A phenylalanine is the lone aromatic residue in the site addressed here on bacterial hemerythrin. It lies among helices bearing both nonpolar and polar side chains, near a glycine-rich loop. The binder is a 70-residue helical miniprotein. All structures and binding changes are computed predictions, with none measured in the laboratory.

Target sequence: MKSMDRLVAEHDVIERGLALLDKAVRRIEAGESLPDGFAQWAPEFFRQFADTCHHAKEEDLLFPLMQERGVPGDGGPIGVMLQEHDAGRACVGRMREAGAADPFDGDAFAAAAREFVPLLQQHIFKENQVLFPMATRLFSEADDEELNSRFSRVEEERNLAGMQERYDAEVTRWEGELG

Starting binder sequence: MKREMERLLDRLFRLFIELIKEGGYDDEMRKIFSFFFASVSVNEDRFWRSLERTVRRLERLLRRLERRKQ

Modelled complex:
């Protein structure tokens, strides 16, 4: 299903970002410095790509359609996913504050990242292995076409055409520096 | 382990669709899936146990629904 495949492809980029955060946490715990700009980049990457773009498509488009097709919204699987989105937003906010601090607050940054990385890894696993397959069983071909069209519209409205290519390139550059 | 997990996932998805069709068990279905989604782990053994437990709960729910039709 094309709509689900798009979201999974975004998950792949997000997971590479999580691996970078894990390396950054290890450096901070070892008393090492981070490459210049990383602590400011990472929270914005997750805020823009993972939350503003990816989670917004899920919250505004995917989850409402699943509810329309019979999935309980309140207190059910969608409710759990929404709570995890909120928890993730809180972690990103804490990383952003720590990254902007002068002097840099490495302990606070690492603490927020240690919470965020496993939270989002397990979240993505649930979506890939359970929630998106459930959606695929619920949605018609017409549902997939409409959802995919609306995903493209959201990306255009936010001037994010080619966003996955841009964020992929940014992640690749940081992978080269954190290695 | 992977083949057994695939069979359980397929069973889960079939039960999910069947219970959606029944419509009258939204509250109980909500609780079962909420617990499952809160307990899912990337750890394969924990995921398998969580999945097996959830399938059993959904099967019991479906059997209760079928008895009420009698």
């Amino acid at each position: 299903m094309k709509s689900m495949d798009r979201l999974v492809a975004e998950h792949d980029v997000i997971e590479r970002g999580l691996a970078l955060l894990d390396k950054a946490v290890r450096r901070i715990e070892a008393g090492e410095s981070l490459p210049d700009g990383f602590a400011q980049w990472a929270p914005e990457f997750f805020r823009q790509f993972a939350d503003t773009c990816h989670h917004a498509k899920e919250e505004d488009l995917l989850f409402p359609l699943m509810q329309e097709r019979g999935v309980p919204g309140d207190g059910g699987p969608i409710g759990v996913m929404l709570q995890e989105h909120d928890a993730g937003r809180a972690c990103v906010g804490r990383m952003r504050e720590a990254g902007a601090a002068d002097p840099f607050d490495g302990d606070a940054f690492a603490a927020a990242a240690r919470e965020f990385v496993p939270l989002l890894q397990q979240h993505i696993f649930k979506e890939n292995q359970v929630l998106f397959p459930m959606a695929t069983r619920l949605f018609s071909e017409a549902d997939d076409e409409e959802l995919n069209s609306r995903f493209s519209r959201v990306e255009e409205e936010r001037n994010l055409a080619g966003m996955q290519e841009r964020y992929d390139a940014e992640v690749t550059r940081w992978e080269g520096e954190l290695g | 382990m992977k083949r057994e997990m695939e069979r359980l996932l397929d069973r889960l998805f079939r039960l999910f669709i069947e219970l959606i069709k029944e419509g009258g068990y939204d509250d109980e279905m909500r609780k079962i899936f909420s617990f499952f989604f809160a307990s899912v782990s990337v750890n394969e053994d924990r995921f398998w146990r969580s999945l097996e437990r959830t399938v059993r709960r959904l099967e019991r729910l479906l059997r209760r629904l079928e008895r009420r039709k009698q």

Binder residues discussed below are numbered under 50 and target residues over 60. Each variant is built on, and compared with, the working design, meaning the best so far.

The first variant changes phenylalanine 47 to leucine. Phe47, in the binder's third helix, rests against the target's Phe125 and Val130. The change is predicted to be strongly affinity-reducing and is discarded. Leu47 keeps Phe125 but loses Val130, and the binder's Phe16 loses Leu138. The smaller side chain probably cannot span this nonpolar patch.

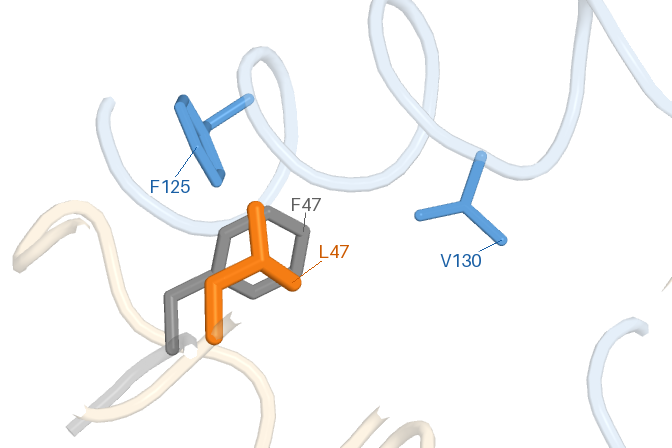
Phenylalanine 47 to leucine beside Phe125 and Val130, with the old side chain gray, the new one orange and target residues blue. These views use one predicted model apiece and draw its polar contacts as dashes; a bond that most other predictions lack is treated as absent in the text.

Serine 34 to threonine alters a second-helix residue that hydrogen-bonds to the target's Gly75 backbone and touches Gly76. When this change is modeled, the complex is stabilized, and Thr34 enters the working design. The hydrogen bond moves to the Gly76 backbone. Threonine retains a hydroxyl, and its branching may hold that group in a better position.

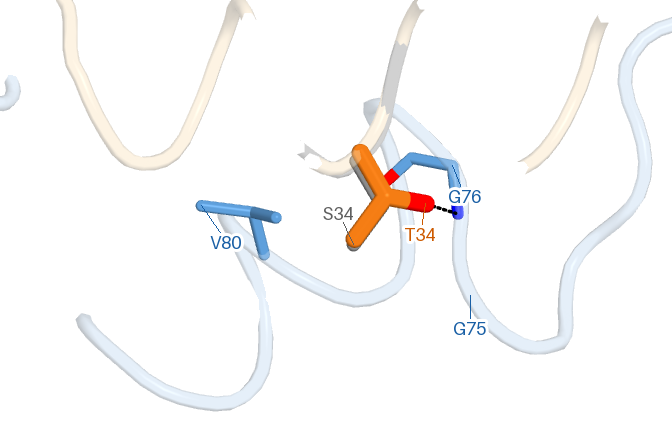
Serine 34 to threonine, with target Gly75, Gly76 and Val80.

Serine 41 to threonine affects a binder loop residue that only grazes Gln122 and Phe125. The variant's predicted grip is about as tight as before, and Ser41 stays. Thr41 is equally peripheral, which probably leaves its extra methyl little to do. Elsewhere, the binder's Arg14 comes near the like-charged Arg137.

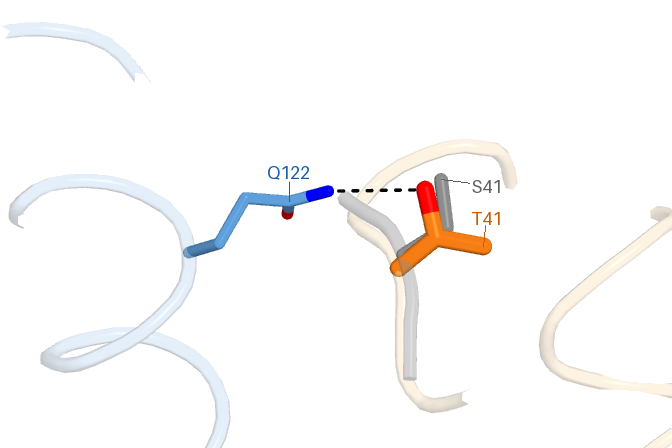
Serine 41 to threonine, with target Gln122.

Phenylalanine 36 to alanine removes a second-helix ring that lies against Val130. The computed effect is a large loss of affinity, and Phe36 is retained. No reliable placement of the binder emerges. So limited a contact hardly explains this, and the ring may also support the binder's own fold.

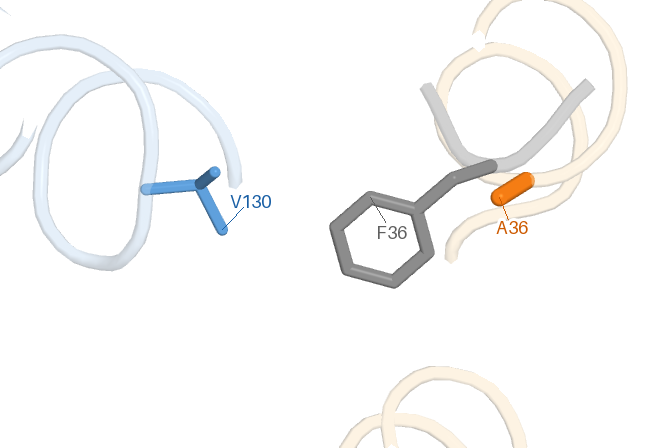
Phenylalanine 36 to alanine, with target Val130.

Next is phenylalanine 37 to serine. Phe37 nestles among the target's Pro77, Val80, Met81, Lys126, Val130, Leu131 and Met134, and its backbone hydrogen-bonds to Lys126. The modeled complex is severely destabilized, so the change is dropped. The binding arrangement becomes uncertain, probably because a small polar side chain leaves this hydrophobic pocket unfilled.

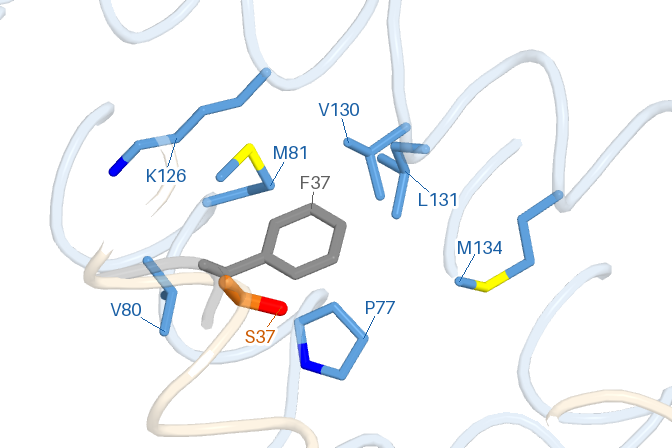
Phenylalanine 37 to serine, with target Pro77, Val80, Met81, Lys126, Val130, Leu131 and Met134.

Phenylalanine 16 to tyrosine is paired with isoleucine 20 to lysine, both in the first helix. Phe16 contacts Val71, Met134 and Leu138, while Ile20 brushes Arg69, Gly70, Val71 and Leu138. The predicted grip is far looser, and neither change is kept. The binder cannot be positioned with confidence. A hydroxyl among nonpolar groups or a positive charge near Arg69 could be responsible, but the two cannot be separated.

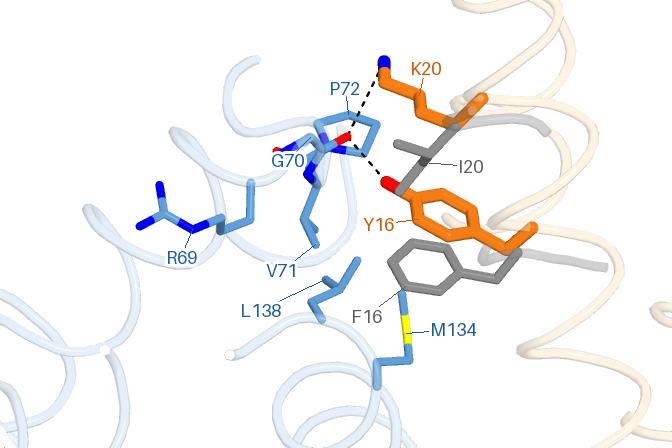
Phenylalanine 16 to tyrosine and isoleucine 20 to lysine, with target Arg69, Gly70, Val71, Pro72, Met134 and Leu138.

Alanine 38 to proline accompanies valine 42 to leucine. Ala38, in the second helix, lightly touches Val80 and Lys126, and Val42, in the following loop, meets Gln122 and Phe125. The pair is predicted to reduce affinity sharply and is set aside. Pro38 presses on Val80 and Leu42 keeps valine's partners, but Phe37 loses Met134 and the Thr34 hydrogen bond shifts to Gly75. Proline may distort the helix, although its effect is not isolated.

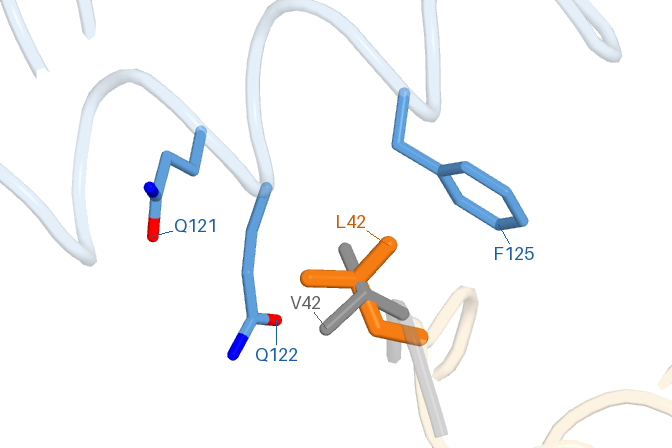
Valine 42 to leucine, with target Gln121, Gln122 and Phe125.

Another variant combines alanine 38 to tryptophan with valine 40 to aspartate. Ala38 skims Val80 and Lys126, and the loop residue Val40 sits against Phe125 and Lys126. In the model the complex is destabilized, and the working design stands. Trp38 reaches Val80 and Gln83, Asp40 hydrogen-bonds to Gln122, and Ser41 engages Gln122, Phe125 and Lys126. However, positions 40 and 42 both lose Phe125, and the new contacts may not compensate for that nonpolar packing.

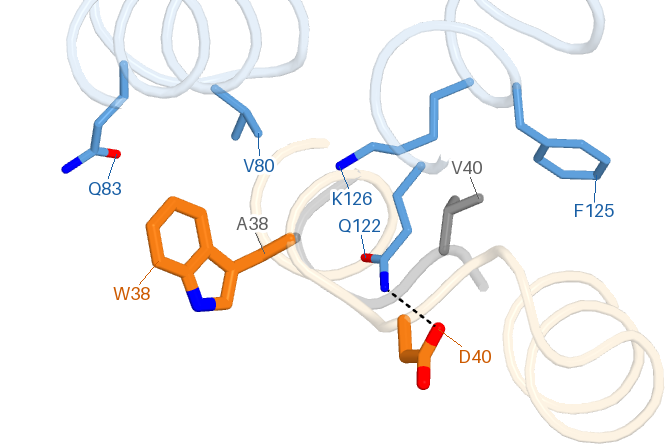
Valine 40 to aspartate and alanine 38 to tryptophan, with target Val80, Gln83, Gln122, Phe125 and Lys126.

Isoleucine 17 to leucine reshapes a first-helix side chain lying against Arg137 and Leu138. The expected grip is essentially no tighter or looser, so Ile17 remains. Leu17 keeps only Arg137, suggesting that the Leu138 contact from this position contributes little.

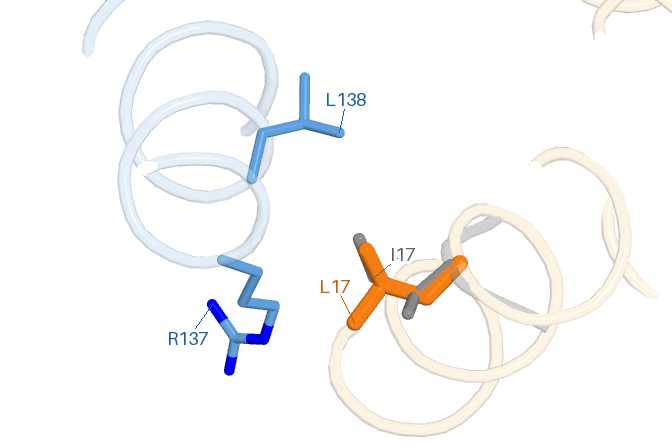
Isoleucine 17 to leucine, with target Arg137 and Leu138.

Phenylalanine 37 to glycine removes the side chain from the pocket running from Pro77 to Met134. The change is computed to be strongly affinity-reducing and is not adopted. As with serine, no dependable binding arrangement is found. The pocket is presumably left empty, and glycine may also loosen the helix.

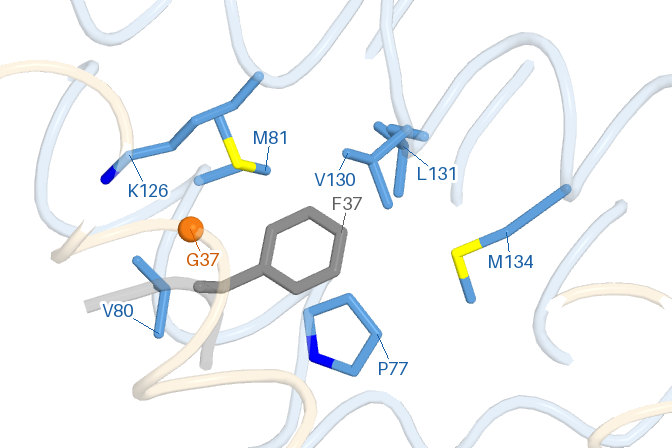
Phenylalanine 37 to glycine, laid onto the earlier design's pose, with target Pro77, Val80, Met81, Lys126, Val130, Leu131 and Met134.

Isoleucine 20 to leucine comes with valine 42 to methionine. Ile20 lies at the fringe of Arg69, Gly70, Val71 and Leu138, while Val42 contacts Gln122 and Phe125. The modeled complex is stabilized, and both changes join the working design. Leu20 remains marginal. Met42 keeps valine's partners, reaches Gln121 and adds a backbone hydrogen bond to Gln122. Its long, flexible side chain is a plausible source of the gain, but neither change is tested alone.

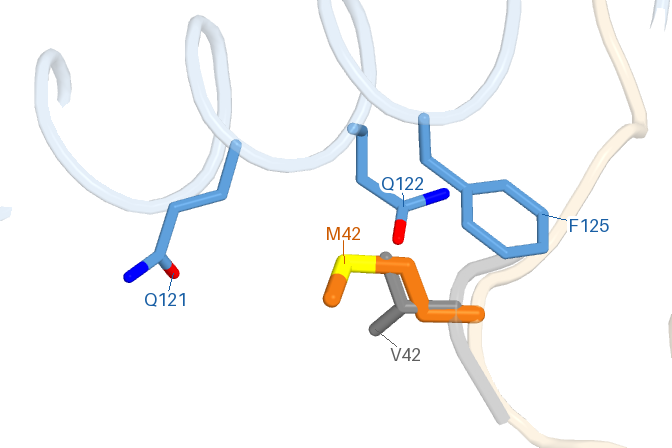
Valine 42 to methionine, with target Gln121, Gln122 and Phe125.

Phenylalanine 37 to isoleucine replaces the ring that touches Pro77, Val80, Met81, Val130, Leu131 and Met134. The predicted grip is looser, and Phe37 stays. Ile37 preserves the backbone hydrogen bond to Lys126 and much of the packing but misses both methionines. Among other shifts, the binder's Arg30 loses its salt bridge to Asp74. Isoleucine apparently fills the pocket in part, consistent with a milder penalty than for serine or glycine.

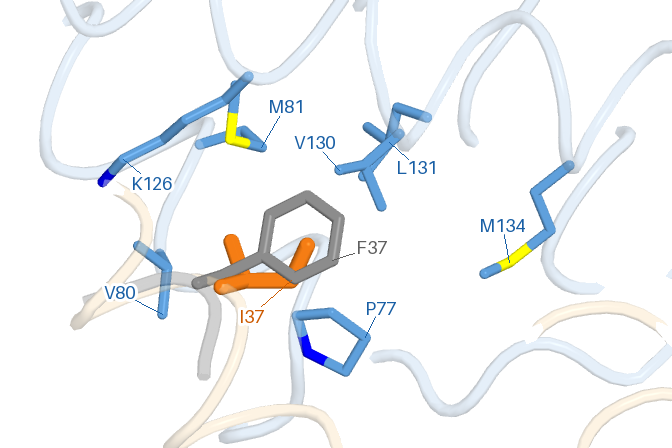
Phenylalanine 37 to isoleucine, with target Pro77, Val80, Met81, Lys126, Val130, Leu131 and Met134.

Isoleucine 17 to arginine is combined with phenylalanine 33 to methionine. Ile17 contacts Arg137 and Leu138, and Phe33, in the second helix, bridges Pro77 and Met134. Together they are predicted to be affinity-reducing, and both are dropped. Arg17 keeps only Arg137, and Met33 only Pro77. Since Leu17 gave up Leu138 without evident cost, likelier causes are repulsion between the arginines or the lost Met134 contact.

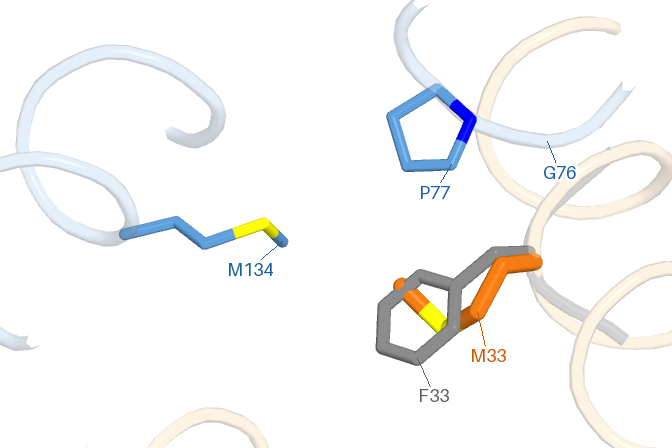
Phenylalanine 33 to methionine, with target Gly76, Pro77 and Met134.

Phenylalanine 16 to leucine is made alongside phenylalanine 33 to leucine. Both rings touch Met134, with Phe16 also meeting Val71 and Leu138, and Phe33 meeting Pro77. When the pair is modeled, the complex is greatly destabilized, so both rings stay. Leu16 retains only Met134, Leu33 retains only Pro77, and the salt bridge from Arg30 to Asp74 disappears. The smaller side chains probably leave gaps, though their separate shares are unknown.

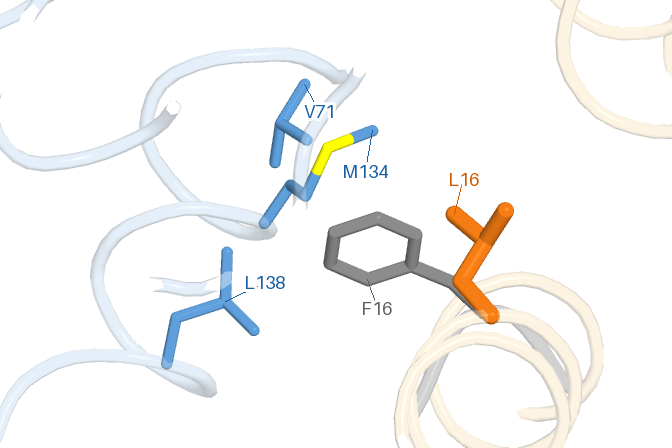
Phenylalanine 16 to leucine, with target Val71, Met134 and Leu138.

Tyrosine 25 to phenylalanine removes the hydroxyl from a binder loop residue resting on Val71 and Pro72. The variant's computed grip is tighter, and Phe25 is carried forward. It keeps both partners, while Arg30 gains contact with Pro72. The contacts explain little, but a plain ring may suit these nonpolar neighbors better.

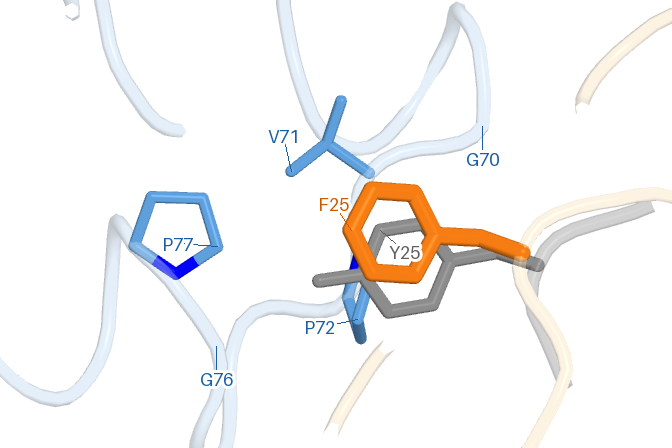
Tyrosine 25 to phenylalanine, with target Gly70, Val71, Pro72, Gly76 and Pro77.

This variant is the best overall, carrying Leu20, Phe25, Thr34 and Met42. Its interface is modeled with confidence, and it is predicted to bind far better than the starting design.

Final binder sequence: MKREMERLLDRLFRLFIELLKEGGFDDEMRKIFTFFFASVSMNEDRFWRSLERTVRRLERLLRRLERRKQ

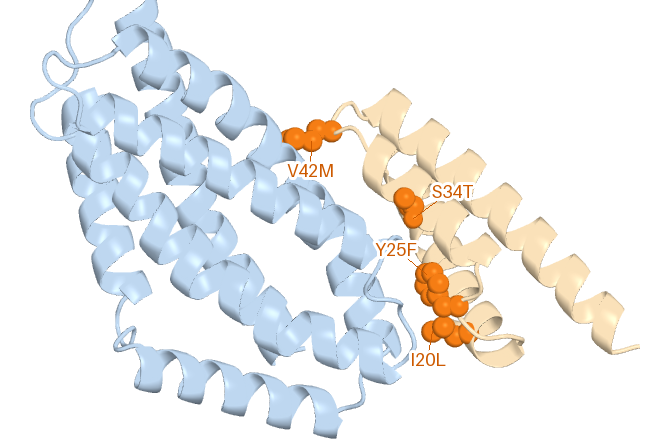
The whole final complex, with the target pale blue, the binder pale orange and side chains that differ from the start as orange spheres.

The predictions favor a binder that covers this target's nonpolar surface with phenylalanines. Phe37 fills the central pocket, while Phe36 and Phe47 cover Val130, the latter also reaching Phe125. Phe16 and Phe33 appear to be preferred around Met134, although they are changed only in paired variants. At the target's loop, the models favor Phe25 against Val71 and Pro72 and Thr34 for a backbone hydrogen bond. Met42 beside Gln122 and Phe125 is favored in combination with Leu20. Phe13, Val40 and the salt bridges from Asp10 to Arg137 and Arg30 to Asp74 also feature, but none is tested alone. Positions 17 and 41 tolerate conservative changes. The predictions chiefly discourage shrinking the interface rings and, less certainly, placing proline at 38, aspartate at 40, or positive charges at 17 and 20 near the target's arginines.